Side-chain swaps in an antibody Fv against a bacterial HMA domain-containing protein

The target is a bacterial HMA domain-containing protein: MKKAVFKILDMHCTACAMNIDFELEDIEGVKQVKTNYAKAQTEVEYNPNLINEEKIIDAIKKAGYTSTPLKSN

The starting Fv, numbered sequentially along each chain, is: VH: QVQLVQSGAEVKKPGASVKVSCKASGYTLTDFFLHWVRQAPGQGLEWMGRINTYNGDTKYAPRLQDRVTMTRDTSTSTVYMELSSLRSEDTAVYYCARPHTTEAKYYWGQGTTVTVSS VL: DVVMTQSPLSLPVTLGQPASISCKSSQSLLYGNGNSGLHWFQQRPGQSPRRLIYKASNRDSGVPDRFSGSGSGTDFTLKISRVEAEDVGVYYCMQRGTYPLTFGQGTRLEIK

Backbone model:
């Protein structure tokens, strides 16, 4: 399993955090997701054989937000 | 082929507990969350809660949270829903379901009828 | 809890005619991109539910194009352009904008 943190570049409301979490929770291979509104960051634990950082960024974009990686384990 | 196969029908008395199983096949259980939804006879759908099958974390509907417990056994690819202190209004068909955010199909178990009668 | 209100609750339709089902939420389901956390399910007699529409307007794989969803925020509509015999069943909207997830009461579609 890998962990990655993404900066959400256009976080503008508290509902944004829940929308991102809902979008990611249903993706195959996402094991845990937590979006912190105050930090504008999303932490994801995932199976790297099924999903990667680019697909996570695409999924966050489908929720309506632009993101970039900060760190991964 | 993805399947969710549930345990058989149950008849219970008020005050008892019921534990319904949902066995996943055709995919790895820990790669998706699972939800439970019930339907009383002639009534609509009610979301009961969901379980993170990887780590066991749960979220329950507030109306049921004192009586419902969801667990999983990753070695048998099975999720369980237990409802305690049963009442006649708990008579329903209980479904497990695997949601998704993409165009992949939303899968449902076949349903488990639980009848609570004195 | 977010209350989902469907109308009508009973919908008799002549074969080949259009059908329209309304769903209203007690609070906005709007996402940051203008999408809404509103989904439509069909339950045929004796069967488990099946998702038809996700995020208000996106058809699920294998769903015929006579089904369409529209709406945003609090007001949503499911339309069937030409009802067929296999469309008989109960239709539910469901919100996924906040916990707990909640369904509308259901709309029973029947051929008259």
């Amino acid at each position: 399993m890998k962990k990655a943190v993404f900066k959400i570049l256009d976080m503008h409301c508290t509902a944004c955090a829940m929308n991102i979490d809902f979008e990611l929770e249903d993706i195959e291979g996402v094991k845990q997701v937590k979006t912190n509104y105050a930090k504008a960051q999303t932490e994801v634990e995932y199976n790297p054989n099924l999903i990667n950082e680019e697909k996570i960024i695409d999924a966050i974009k489908k929720a309506g937000y632009t993101s970039t990686p900060l760190k991964s384990n | 082929q993805v399947q969710l196969v549930q345990s058989g029908a149950e008849v219970k008395k008020p005050g008892a507990s019921v534990k319904v199983s949902c066995k996943a096949s055709g995919y790895t259980l820990t790669d998706f969350f699972l939800h439970w939804v019930r339907q009383a006879p002639g009534q609509g759908l009610e979301w009961m809660g969901r379980i993170n099958t990887y780590n066991g974390d749960t979220k329950y509907a507030p109306r049921l949270q004192d009586r419902v417990t969801m667990t999983r056994d990753t070695s048998t690819s099975t999720v369980y829903m237990e409802l305690s202190s049963l009442r006649s209004e708990d008579t329903a068909v209980y479904y497990c379901a695997r949601p998704h955010t993409t165009e992949a199909k939303y899968y449902w178990g076949q349903g488990t009828t639980v009848t609570v009668s004195s | 809890d977010v209350v989902m209100t469907q109308s009508p609750l009973s919908l008799p339709v002549t074969l080949g005619q259009p059908a329209s089902i309304s769903c209203k939420s007690s609070q906005s389901l709007l996402y940051g991109n203008g999408n809404s956390g509103l989904h439509w399910f069909q339950q045929r007699p004796g069967q488990s539910p099946r998702r038809l529409i996700y995020k208000a307007s996106n058809r699920d794989s294998g769903v015929p194009d006579r089904f369409s969803g529209s709406g945003s925020g609090t007001d949503f509509t499911l339309k069937i352009s030409r009802v067929e015999a296999e469309d008989v069943g109960v239709y539910y909207c469901m919100q996924r904008g906040t916990y707990p997830l909640t369904f509308g009461q259901g709309t029973r579609l029947e051929i008259k």

All structures and binding effects here are computed predictions, untested by experiment.

1. Light-chain Arg96, in CDR-L3, rests against target Phe22 and forms salt bridges with target Glu25 and Asp26. Does R96W make the binder stickier in the model? No, it is predicted to be far less sticky. No reliable bound arrangement emerges, so the tryptophan's contacts are unknown. Losing a positive charge beside acidic residues is a plausible cause, and the starting design remains the current lead.

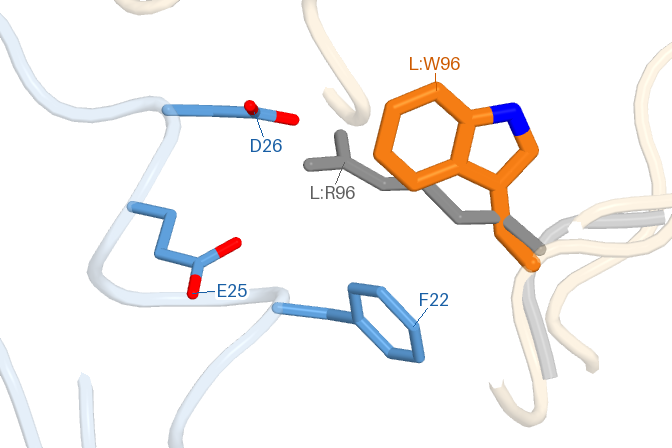
Light-chain R96W, with the old side chain in gray, the new one in orange, and target Phe22, Glu25 and Asp26 in blue. Each close-up shows one of several predicted models, with close polar atoms joined by dashes; only those that persist from model to model count as bonds in the text.

2. Heavy-chain Thr101, in CDR-H3, lies against target Asp26. Is T101L likely to make the binder stickier? No, predicted binding is about unchanged. Leucine keeps that contact and also reaches target Ile27, but the added nonpolar contact apparently brings little benefit. The swap is not kept.

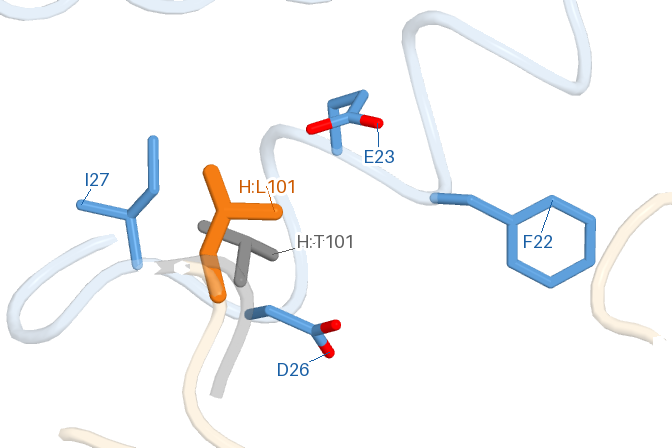
Heavy-chain T101L with target Phe22, Glu23, Asp26 and Ile27.

3. Heavy-chain Phe32, in CDR-H1, leans on target Glu28. Is predicted binding lower or higher after F32N? Neither; it is essentially the same. Asparagine makes no lasting contact with the target, which suggests that the ring contributes little there. The current lead keeps its phenylalanine.

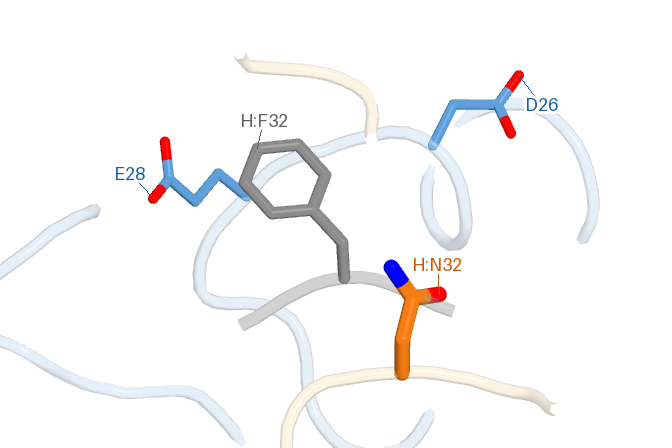
Heavy-chain F32N with target Asp26 and Glu28.

4. Next along the loop, heavy-chain Phe33 sits against target Glu25. Does F33H raise, lower or preserve binding? It is predicted to preserve it. Histidine touches the same glutamate, so a smaller, more polar ring seems an adequate substitute without offering an advantage. This candidate is set aside.

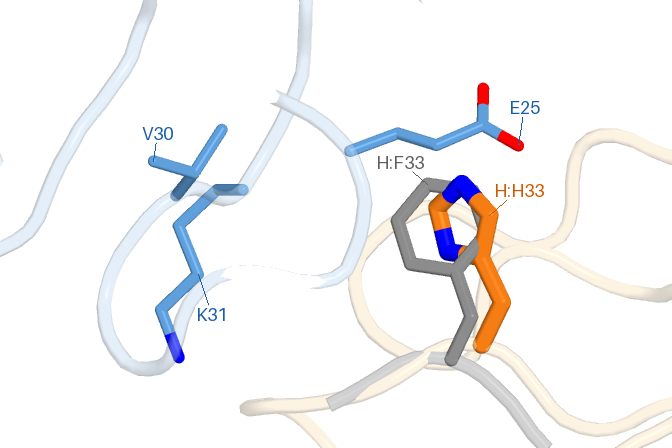
Heavy-chain F33H with target Glu25, Val30 and Lys31.

5. Light-chain R96G removes the side chain that meets target Phe22, Glu25 and Asp26. With this swap, would the binder hold on more firmly? No, it is expected to hold far less firmly, and arginine stays. The modelled complex is too uncertain to interpret. Glycine supplies neither charge nor a surface to lay against the target's ring, and it may also loosen the loop.

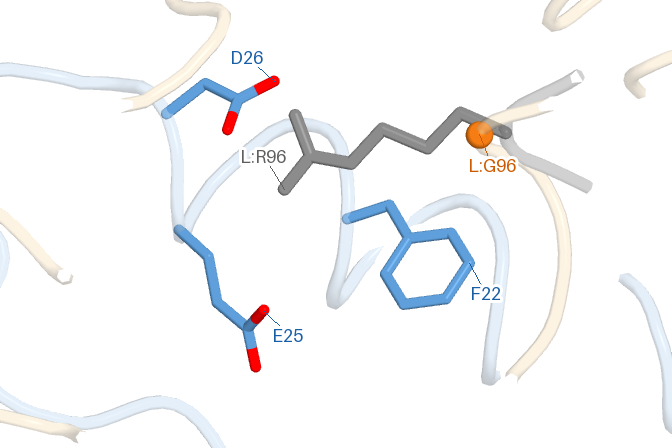
Light-chain R96G with target Phe22, Glu25 and Asp26.

6. Suppose light-chain R96K replaces that same arginine, with its contact to target Phe22 and its salt bridges to target Glu25 and Asp26. Would that be an upgrade for binding? Yes, a predicted upgrade, and this candidate becomes the current lead. Lysine still lies against target Phe22 and pairs with Asp26, though the bridge to Glu25 is absent in this model. Light-chain Tyr99 also gains a contact with target Met18. Lysine's smaller charged tip may let the loop settle more comfortably while keeping a positive charge beside the acidic patch.

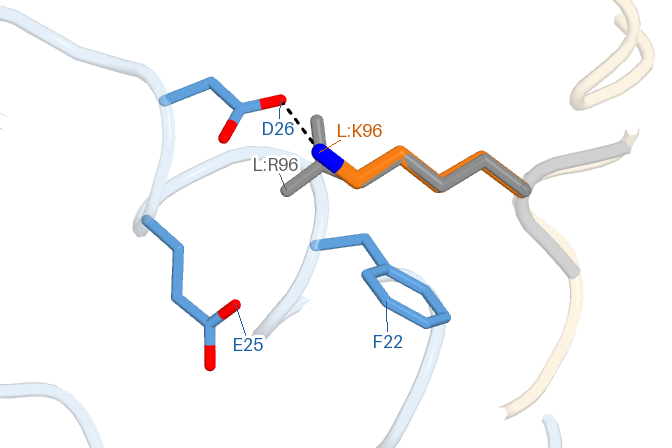
Light-chain R96K with target Phe22, Glu25 and Asp26.

7. Heavy-chain Thr30, in CDR-H1, hydrogen-bonds to target Lys31 through both backbone and side chain, while heavy-chain His100, in CDR-H3, only grazes target Asp26 and Glu28. Does T30D/H100N make the binder stickier? Yes, it is predicted to be stickier, and both swaps enter the current lead. Heavy-chain Asp30 keeps the backbone bond and forms a salt bridge with target Lys31, while heavy-chain Asn100 just brushes target Asp26. Elsewhere, heavy-chain Thr101 loses a contact with target Glu23, and heavy-chain Glu103 comes near the like charge of target Glu28. The salt bridge is an appealing explanation, but this candidate cannot separate the effects of the two swaps.

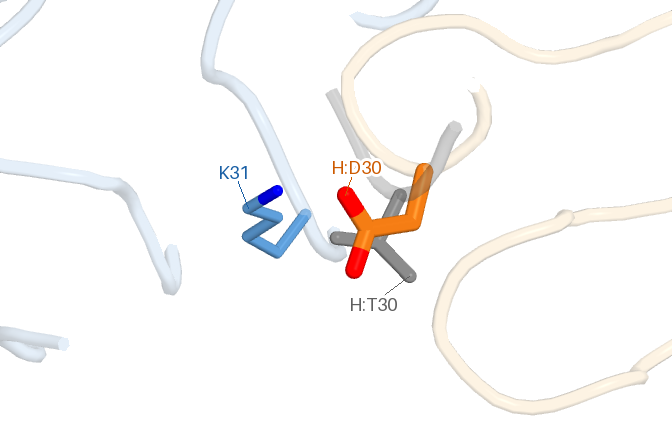
Heavy-chain T30D with target Lys31.

8. In the current lead, light-chain Asn33 of CDR-L1 rests on target Gly64. Is N33Q likely to make the binder stickier? Yes, the prediction is for a stickier binder, and the swap is carried forward. Glutamine touches the same glycine, and nearby light-chain Asn35 gains a hydrogen bond to the backbone of target Ala63. The longer amide may therefore help indirectly, by positioning the loop so that a neighbor can bond.

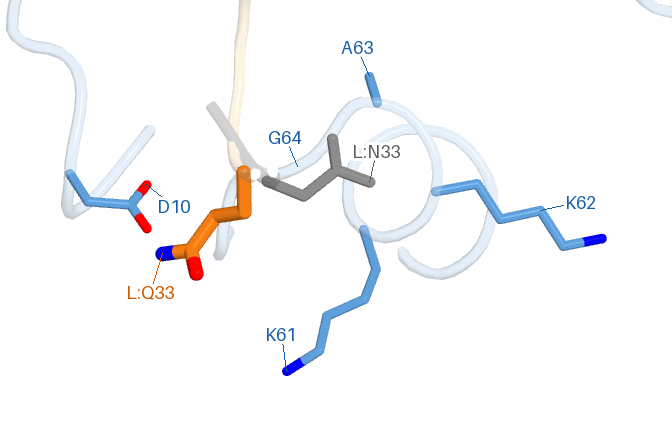
Light-chain N33Q with target Asp10, Lys61, Lys62, Ala63 and Gly64.

9. Heavy-chain F32D puts an acid in place of the ring that touches target Glu28. Is binding lower or higher afterward? Neither; computed binding is essentially the same, and the swap is dropped. Aspartate finds no stable partner on the target. Heavy-chain Asp31 gains packing against target Lys31, while heavy-chain Tyr54 loses its packing against target Glu45. With asparagine and aspartate both tolerated, heavy-chain position 32 appears to carry little of the interface.

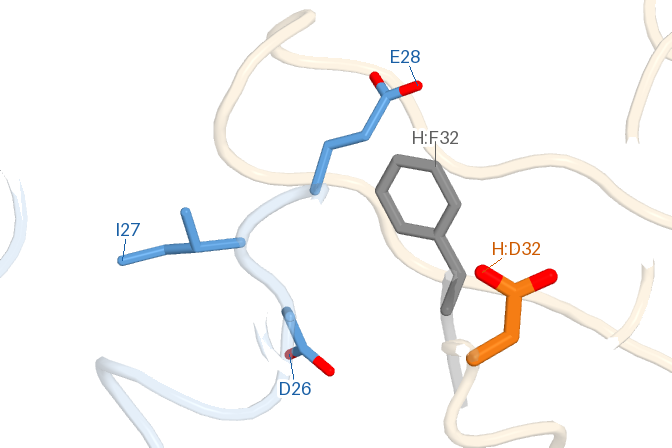
Heavy-chain F32D with target Asp26, Ile27 and Glu28.

10. Light-chain Gln33 contacts target Gly64, just past the end of a helix. Does Q33D raise, lower or preserve binding? It lowers predicted binding sharply, so glutamine stays. Aspartate still touches the glycine, but light-chain Asn35 loses its bond to the backbone of target Ala63. A hydrogen bond gained between light-chain Tyr99 and target Glu25 evidently does not compensate. Backbone carbonyls at a helix's C-terminal end tend to disfavor negative charge, which may explain why neutral amides suit this spot better.

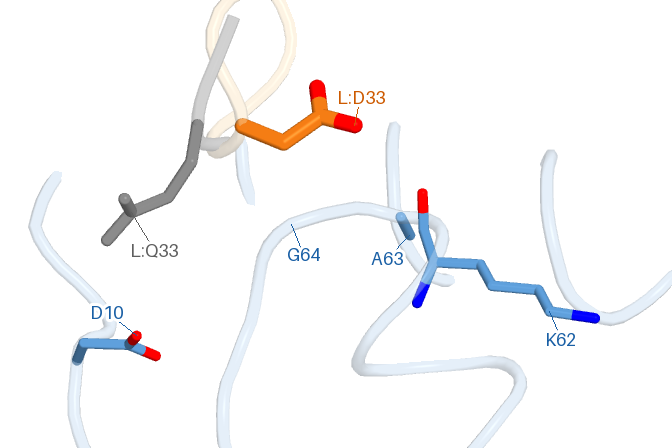
Light-chain Q33D with target Asp10, Lys62, Ala63 and Gly64.

11. Light-chain Lys96 lies against target Phe22 and pairs with target Asp26. With K96V, would the binder hold on more firmly? No, far less firmly according to the prediction, and lysine is retained. Valine makes only glancing contact with the ring, and the salt bridge is gone. It is probably too short to pack well, and it has no charge to offer the acid.

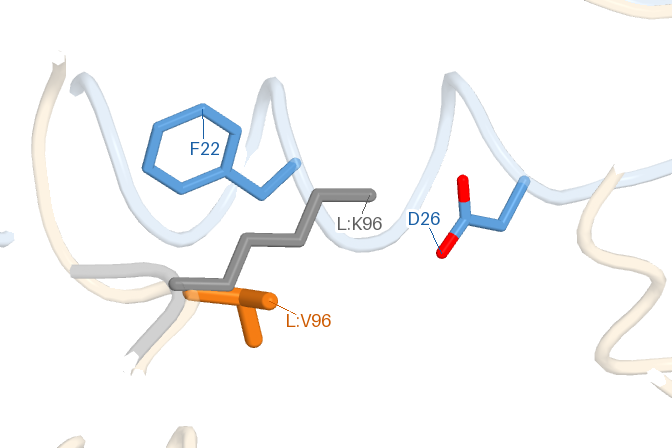
Light-chain K96V with target Phe22 and Asp26.

12. Heavy-chain Asp30 engages target Lys31 through a backbone hydrogen bond and a salt bridge. Would swapping in D30Q be an upgrade? No, it is a predicted downgrade, and aspartate stays. Glutamine preserves the backbone bond but loses the salt bridge. Because this swap comes alone, it supports the inference that negative charge helps here, although it does not settle what heavy-chain H100N contributes.

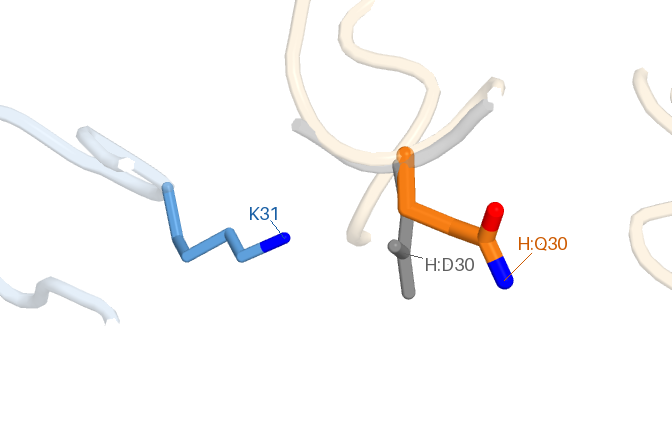
Heavy-chain D30Q with target Lys31.

13. Light-chain K96I puts a branched hydrocarbon where lysine meets target Phe22 and Asp26. Does it make the binder stickier? No, the modelled binder is far less sticky, and the current lead stands. The candidate has no dependable placement on the target. Tryptophan, glycine, valine and isoleucine span a wide range of sizes, so their shared lack of positive charge is the simplest explanation for their poor showing.

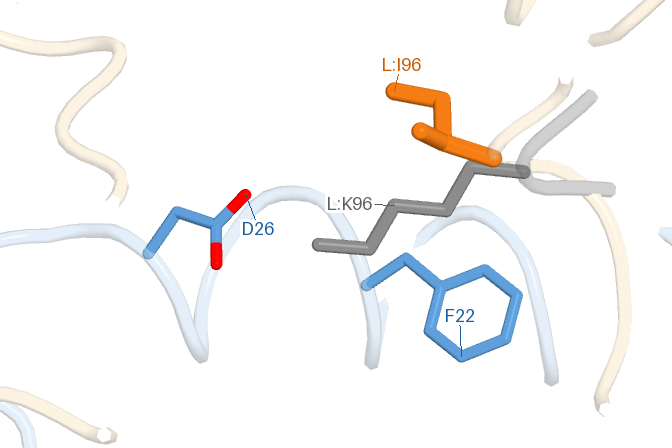
Light-chain K96I with target Phe22 and Asp26.

14. Heavy-chain Asp31, in CDR-H1, forms a salt bridge with target Lys31, touches target Gly29 and shares a backbone hydrogen bond with it. It also sits near the like charge of target Glu28. Is binding lower or higher after D31K? It is predicted to be much lower, and the swap is discarded. The new lysine pairs with target Glu28 and lies against both it and target Leu50, but the links to target Gly29 and Lys31 disappear. Those links seem to be worth more than the new pairing, and repulsion from the target's lysine may add to the cost.

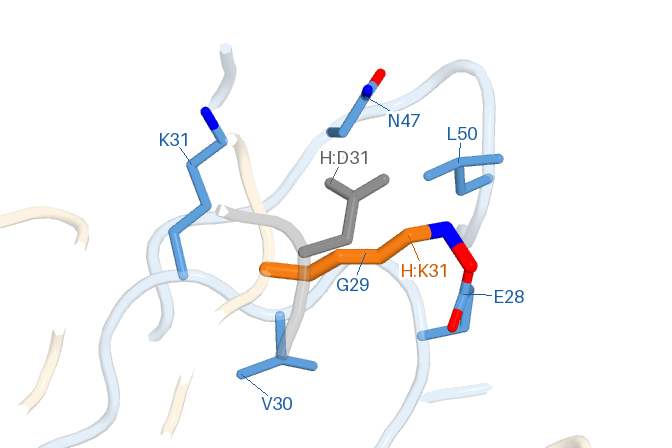
Heavy-chain D31K with target Glu28, Gly29, Lys31 and Leu50.

15. Heavy-chain Phe33 still rests against target Glu25. Does F33L raise, lower or preserve binding? It raises predicted binding, and this candidate becomes the current lead. Leucine touches the same glutamate, so the contacts alone do not explain the gain. Since histidine performs about like phenylalanine in an earlier background, a branched aliphatic side chain may simply fit better than a flat ring.

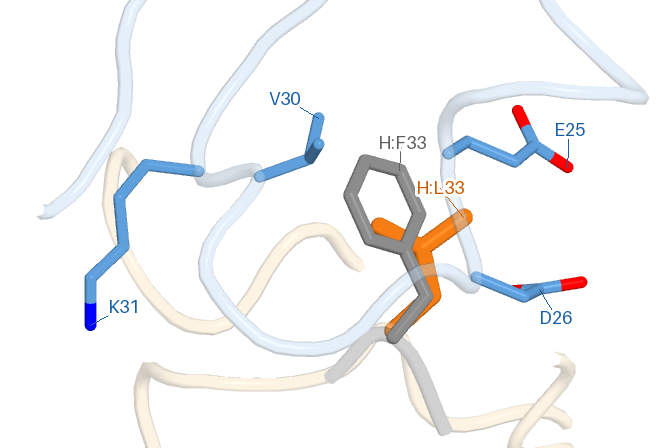
Heavy-chain F33L with target Glu25, Asp26, Val30 and Lys31.

16. Heavy-chain Asn100 only skims target Asp26. Suppose N100S is swapped in: would that be an upgrade? No, the prediction is more of a wash, and asparagine stays. Serine makes the same faint contact, which suggests that neither small polar side chain does much at the interface.

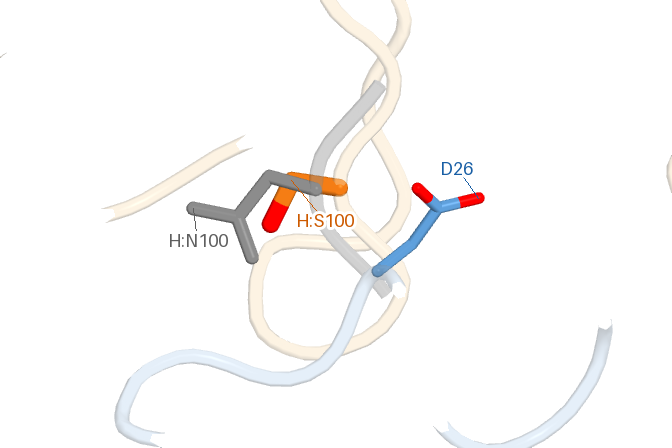
Heavy-chain N100S with target Asp26.

The best design overall is candidate 15, which carries heavy-chain T30D/F33L/H100N and light-chain N33Q/R96K. It is predicted to bind far better than the starting design, and its interface is modelled with confidence.

Its sequence is: VH: QVQLVQSGAEVKKPGASVKVSCKASGYTLDDFLLHWVRQAPGQGLEWMGRINTYNGDTKYAPRLQDRVTMTRDTSTSTVYMELSSLRSEDTAVYYCARPNTTEAKYYWGQGTTVTVSS VL: DVVMTQSPLSLPVTLGQPASISCKSSQSLLYGQGNSGLHWFQQRPGQSPRRLIYKASNRDSGVPDRFSGSGSGTDFTLKISRVEAEDVGVYYCMQKGTYPLTFGQGTRLEIK

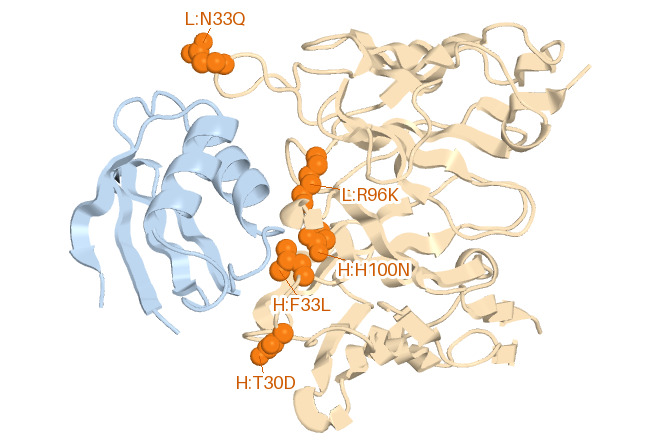
The whole final complex, with the target in pale blue, the binder in pale orange and the side chains that differ from the start as orange spheres.

Against this target, the predictions favor well-placed complementary charges. Light-chain position 96 calls for a long, positive side chain, with lysine preferred to arginine; in the final model it rests on target Phe22 and pairs with both Glu25 and Asp26. Heavy-chain positions 30 and 31 favor aspartates facing target Lys31. Among the neutral contacts, glutamine is preferred at light-chain position 33, beside target Gly64, with light-chain Asn35 bonding to the nearby target backbone. Leucine is preferred at heavy-chain position 33, against target Glu25.

The final model also shows contacts that no swap tests, including heavy-chain Tyr54 with target Met1, Lys31 and Glu45, light-chain Lys55 with target Glu23, and light-chain Tyr99 with target Phe22. The individual swaps tried at heavy-chain positions 32, 100 and 101 make little predicted difference. What the predictions disfavor is an uncharged residue at light-chain position 96, aspartate at light-chain position 33, charge reversal at heavy-chain position 31 and, less severely, loss of the acid at heavy-chain position 30.